Researcher: The target is a DUF1652 domain-containing protein from Pseudomonas, possibly a single domain of it: MTSNMDLRPIIEAAFLPMKCVCDFVSAGLMTIRISNPVTETEEFTFTGIDTTALVTIRDIVGLILEVKAEMRLRRSAFYLHPRGR

The starting binder is a nanobody: EVQLVESGGGVVQPGRSLRLSCAASGFVFSAFRMHWVRQAPGKGLEWIGNIDKDGNTNYNPSLKSLVTISRDDSTNTLYLQMNSLRAEDTAIYYCARGPAFYVPNPNTPRAIAYWGKGTLVTVSS

How does it sit on the target?

Modeller: All structures and binding outcomes here come from computation, not experiment. Residues are numbered sequentially along each chain, rather than by an antibody scheme.

The binder's CDR3 loop lies against a largely helical surface. Its R97, P99 and A100 gather around target E66, R110 and A111 meet target E70, and Y114 rests on target G62. Binder F101 occupies a partly hydrophobic patch, with Y102 alongside target T47. From CDR1, V28 and F32 touch target A53, while K53 in CDR2 forms a salt bridge with target D50.

Researcher: What does Y102→Q do in the binder's CDR3?

Modeller: Y102 makes a backbone-to-backbone hydrogen bond with target T47. The substitution is predicted to be neutral, so the starting design stays. Glutamine keeps that bond, which presumably has no need of the aromatic ring.

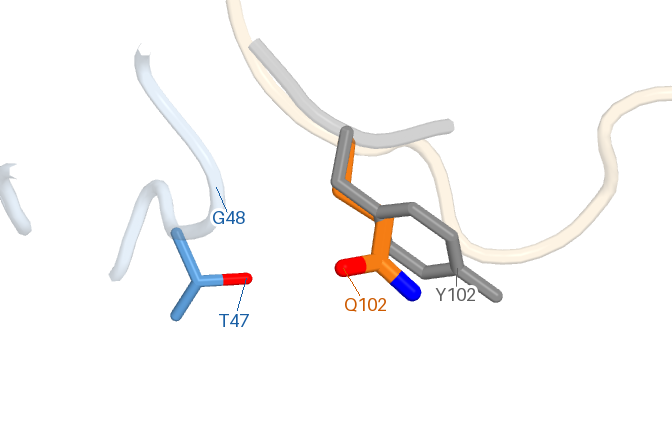
Y102→Q beside target T47 and G48, with the old side chain gray, the new one orange and target residues blue. Only one of the repeated predictions is pictured each time, with dashes for its possible hydrogen bonds; only those that persist from model to model count as bonds in the text.

Researcher: And V28→I, in CDR1?

Modeller: V28 rests against target A53. Computed binding is about the same, and valine stays. Isoleucine touches the same residue, so its extra carbon seems to add little.

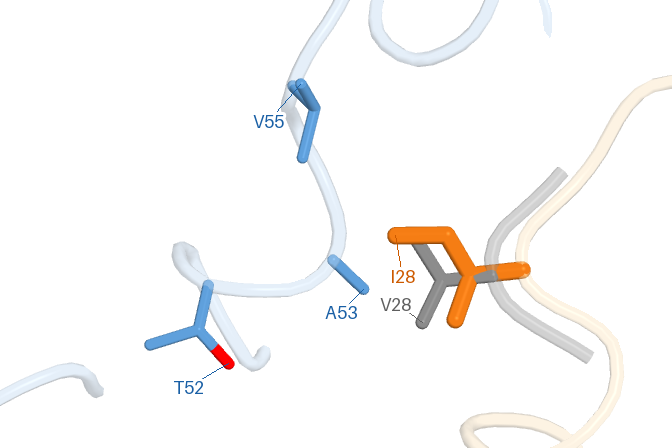
V28→I with target T52, A53 and V55.

Researcher: What about F101→T in CDR3?

Modeller: F101 nestles among target F46, I49, E66, V67 and E70. Computed binding goes down sharply, so phenylalanine is kept. The variant has no reliable predicted placement. Threonine is probably too small and polar to replace the ring against these hydrophobic side chains and glutamate stems.

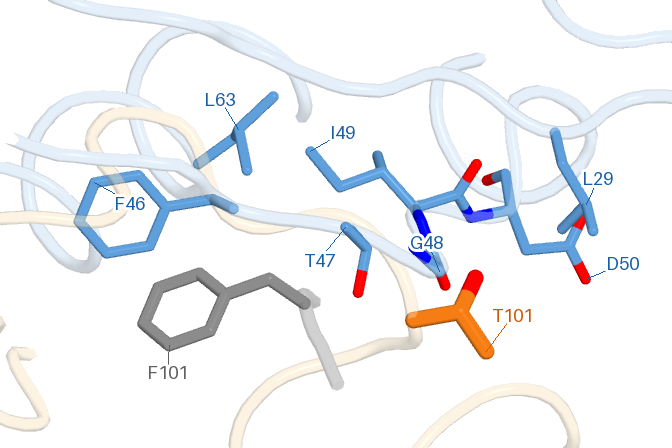
F101→T laid onto the earlier pose, near target F46, I49 and L63.

Researcher: How does R110→I fare in the same loop?

Modeller: R110 forms a salt bridge with target E70 and touches target L73, though it lies near the target's positively charged R74. The substitution is predicted to be deleterious and is dropped. Its new contacts are uncertain, but losing the salt bridge may cost more than relieving the repulsion gains.

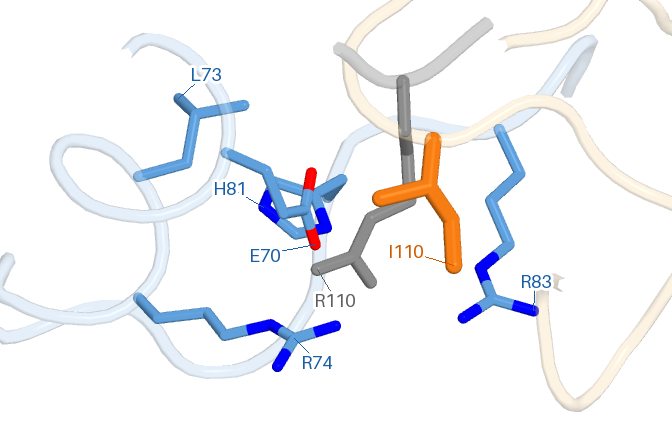
R110→I with target E70, L73 and R74.

Researcher: What happens with A100→R, also in CDR3?

Modeller: A100 hydrogen-bonds to target E66 through its backbone. The modelled interface improves greatly, making this the best design so far. Arginine keeps that bond, forms salt bridges with target D59 and E66, lies against both and target L63, and hydrogen-bonds to the backbone of target A53. Binder Y114 gains contact with target E66, while binder P99 and A111 lose theirs with target E66 and E70, respectively. A long, positive side chain likely suits this spot because it can cross a hydrophobic surface and reach acidic partners.

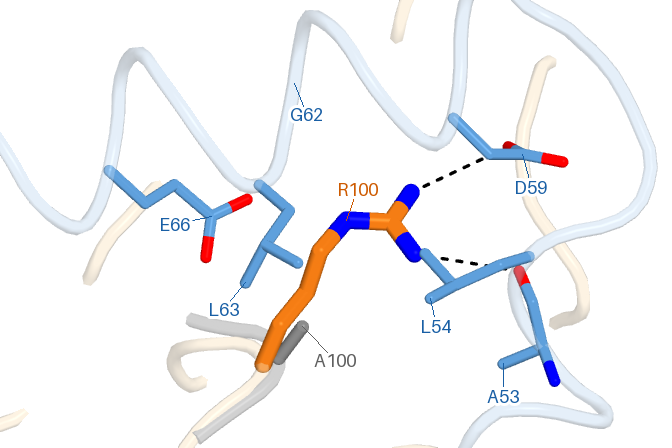
A100→R among target A53, D59, L63 and E66.

Researcher: With R100 carried forward, what does R110→D do?

Modeller: Binder R110 still pairs with target E70. The variant underperforms badly in silico, so arginine stays. Aspartate only grazes E70, and the binder shifts. Its R100 loses the bond to target A53, and its Y114 leaves target E66 as P99 regains contact there. Placing an acid opposite an acid probably turns attraction into repulsion.

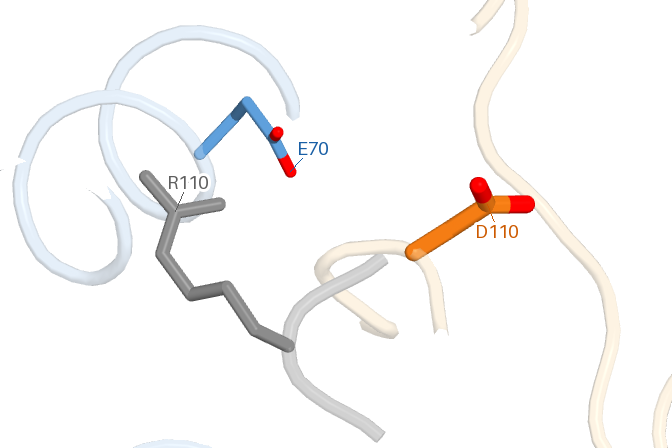
R110→D near target E70, with the old binder laid onto the new pose.

Researcher: And F32→L, in CDR1?

Modeller: F32 leans on target A53. The substitution is predicted to boost binding and joins R100 in the best design so far. Leucine itself makes no consistent target contact. Binder R100 now touches target G62, giving up its hydrogen bond to target A53 and its close packing with target D59, though that salt bridge remains. The benefit may be indirect, as these contacts do not clearly explain it.

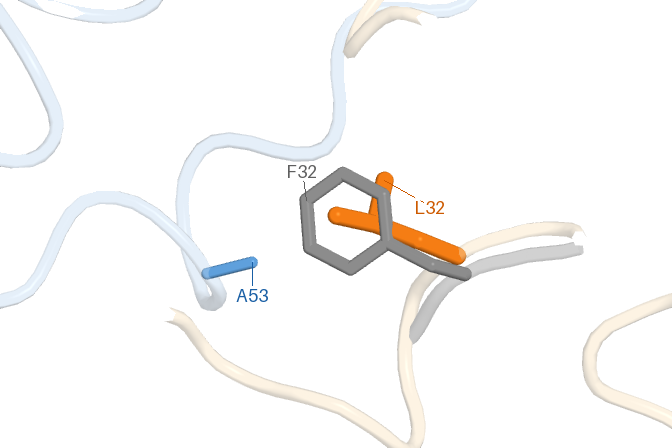
F32→L beside target A53.

Researcher: On the design with L32 and R100, what about F101→Q?

Modeller: The ring still lies among target F46, I49, E66, V67 and E70. The modelled interface deteriorates severely, and F101 stays. No dependable binding arrangement emerges. Glutamine is longer than threonine but also polar, suggesting that this patch needs hydrophobic bulk.

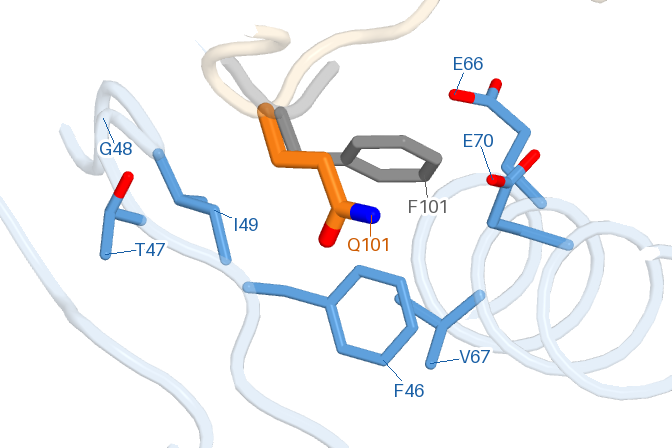
F101→Q laid onto the earlier pose, among target F46, I49, E66, V67 and E70.

Researcher: What does the reversal R100→A do?

Modeller: Binder R100 bridges to target D59 and E66 and runs along target G62 and L63. Computed binding goes down steeply, so arginine is retained. Alanine keeps only the backbone bond to target E66, with which binder A113 loses contact and binder Y114 loses a hydrogen bond. Binder A31 gains contact with target A53, and binder K53 pairs with target D50, but these apparently cannot replace the arginine's interactions.

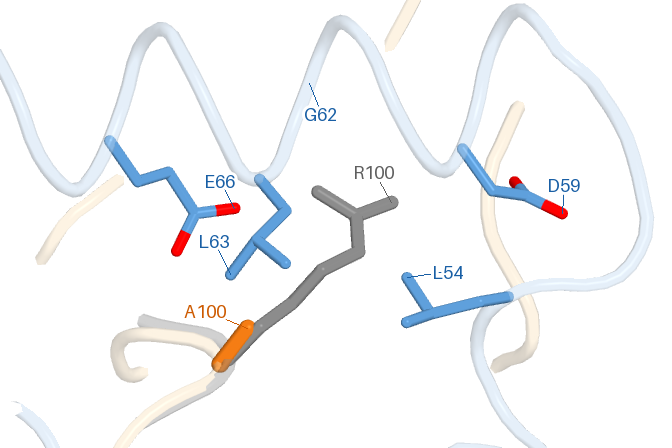
R100→A with target D59, G62, L63 and E66.

Researcher: How about A31→S in CDR1?

Modeller: A31 only brushes target D50 and A53. Computed binding is essentially unchanged, and alanine stays. Serine is just as peripheral, and its hydroxyl seems to find no partner.

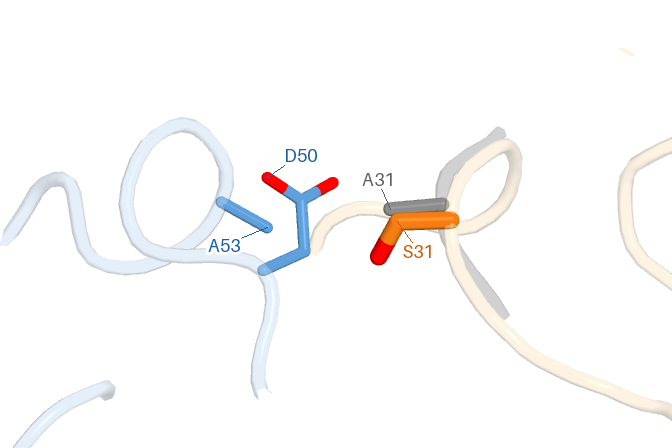
A31→S near target D50 and A53.

Researcher: What happens with Y102→E?

Modeller: Binder Y102 has its backbone bond to target T47. The variant performs comparably in silico and is not adopted. Glutamate preserves that bond and adds another hydrogen bond to T47, perhaps worth little because water competes for the same groups.

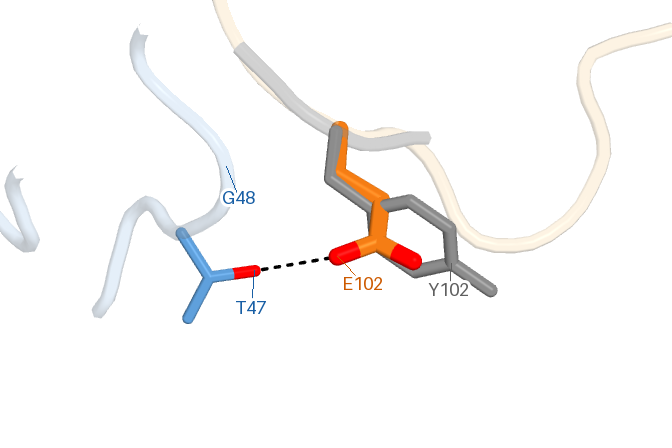
Y102→E beside target T47 and G48.

Researcher: And R97→E, at the start of CDR3?

Modeller: R97 forms a salt bridge with target E66. The substitution is predicted to be strongly deleterious, so R97 remains. The variant cannot be placed with confidence. Reversing the charge likely both removes the bridge and repels E66.

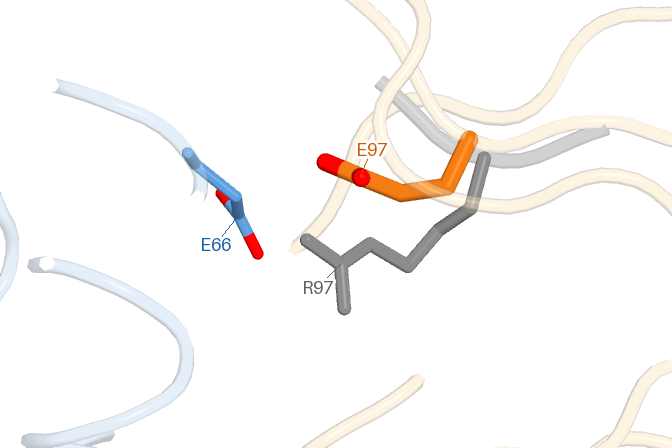
R97→E laid onto the earlier pose, near target E66.

Researcher: What does G26→I do in CDR1?

Modeller: G26 scarcely reaches target D59. The predicted effect is neutral, and glycine stays. Isoleucine settles against target R58, while binder Y114 loses its hydrogen bond and packing with target E66. The gain and losses may cancel.

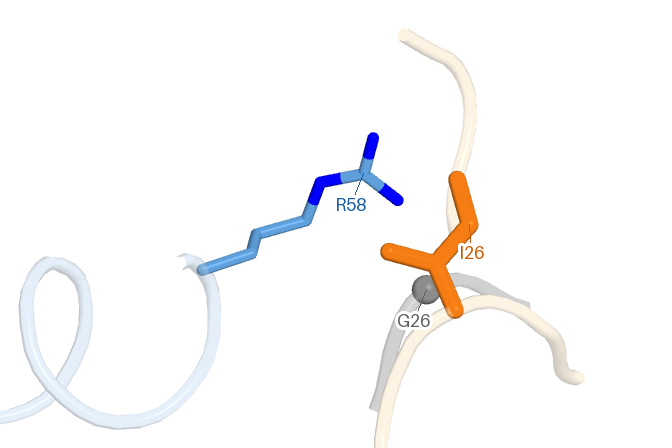
G26→I beside target R58.

Researcher: How does Y102→L compare?

Modeller: Binder Y102 again meets target T47 backbone to backbone. Computed binding holds about level, so tyrosine is kept. Leucine retains the bond and also lies against target T47 and G48. Every residue tried here preserves the backbone bond, which probably explains the tolerance.

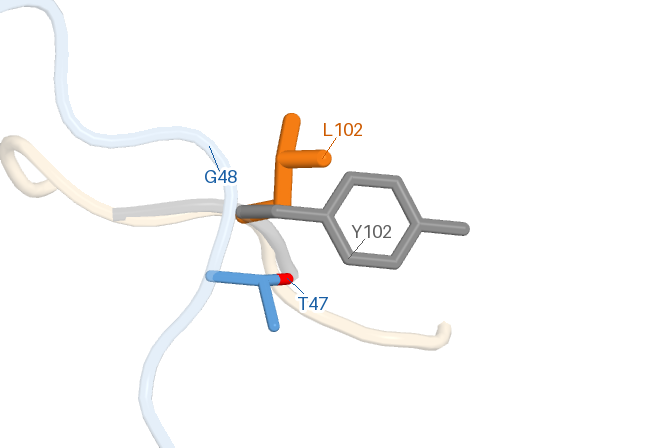
Y102→L with target T47 and G48.

Researcher: What about R100→V?

Modeller: Binder R100 spans target G62 and L63 and pairs with target D59 and E66. Valine is predicted to diminish binding greatly and is discarded. It keeps the L63 contact and the backbone bond to E66, but not the salt bridges. As with alanine, binder A31 and K53 engage target A53 and D50, and binder Y114 loses its hydrogen bond. Hydrophobic contact alone appears insufficient without arginine's reach and charge.

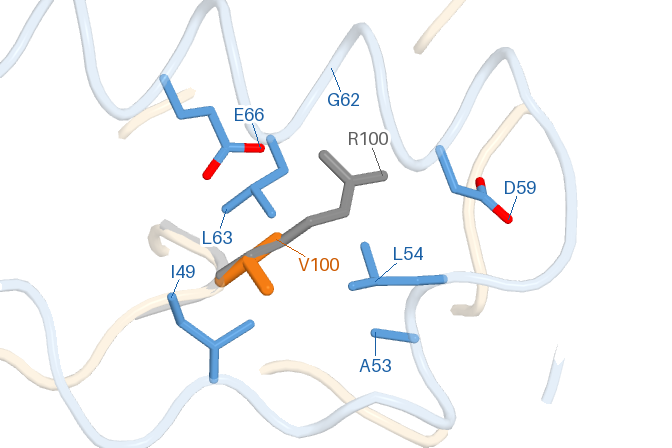
R100→V among target D59, G62, L63 and E66.

Researcher: And Y114→N, at the end of CDR3?

Modeller: Y114 rests on target E66 and hydrogen-bonds to it. The modelled interface deteriorates, so tyrosine stays. Asparagine makes only marginal contact with E66, probably because it is too short to supply the same bond and surface.

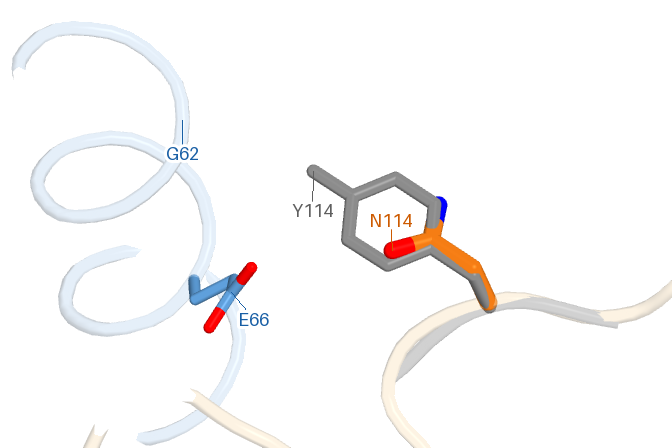
Y114→N near target G62 and E66.

Researcher: What happens with R97→Y?

Modeller: Binder R97 has its salt bridge to target E66. The variant underperforms by a wide margin in silico, and arginine is kept. Its position on the target is unresolved. Since uncharged tyrosine is very costly, as glutamate is, losing the positive partner for E66 seems enough to do harm, although the ring may also fit poorly.

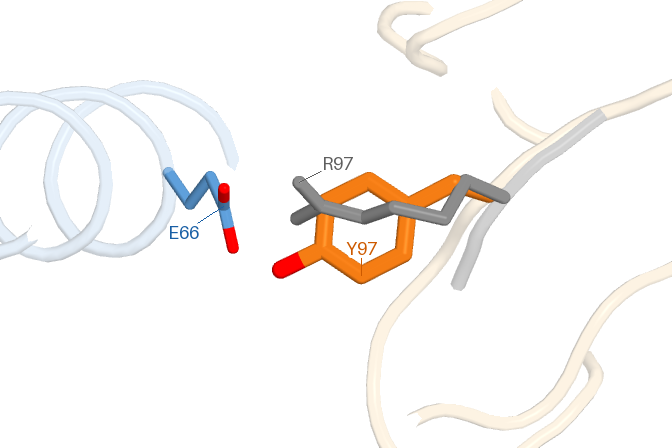
R97→Y laid onto the earlier pose, beside target E66.

Researcher: Which design is best overall?

Modeller: The one carrying F32→L and A100→R, which far outperforms the start in silico and has a confidently predicted interface: EVQLVESGGGVVQPGRSLRLSCAASGFVFSALRMHWVRQAPGKGLEWIGNIDKDGNTNYNPSLKSLVTISRDDSTNTLYLQMNSLRAEDTAIYYCARGPRFYVPNPNTPRAIAYWGKGTLVTVSS

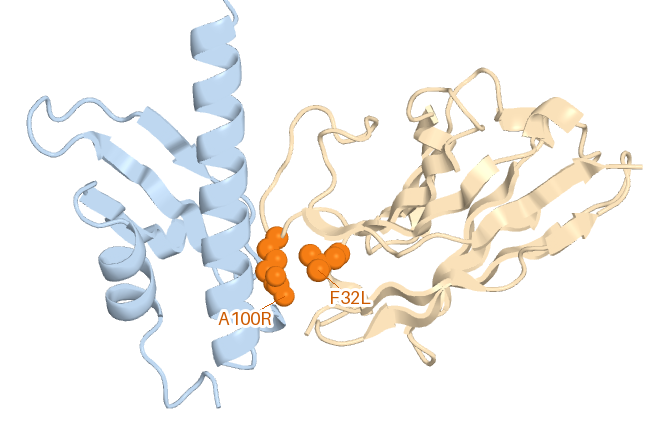
The whole final complex, with the target pale blue, the binder pale orange and the side chains from F32→L and A100→R as orange spheres.

Researcher: What does this target want from a binder?

Modeller: The predictions favor a CDR3 that brings positive charges to the target's acidic helical face, around a large hydrophobic anchor. That means arginine at binder position 97 for target E66, at 100 for target D59 and E66, and at 110 for target E70. The anchor is binder F101, against target F46, I49 and V67, while binder Y114 adds a ring and a hydrogen bond at target E66.

Leucine is preferred to phenylalanine at binder position 32, for unclear reasons. Binder position 102 bonds through its backbone and accepts varied side chains, and the substitutions tried at 26, 28 and 31 make little predicted difference. The predictions disfavor acidic or uncharged replacements for binder R97 and R110, short nonpolar residues at 100, smaller polar ones at 101, and shortening Y114 to asparagine.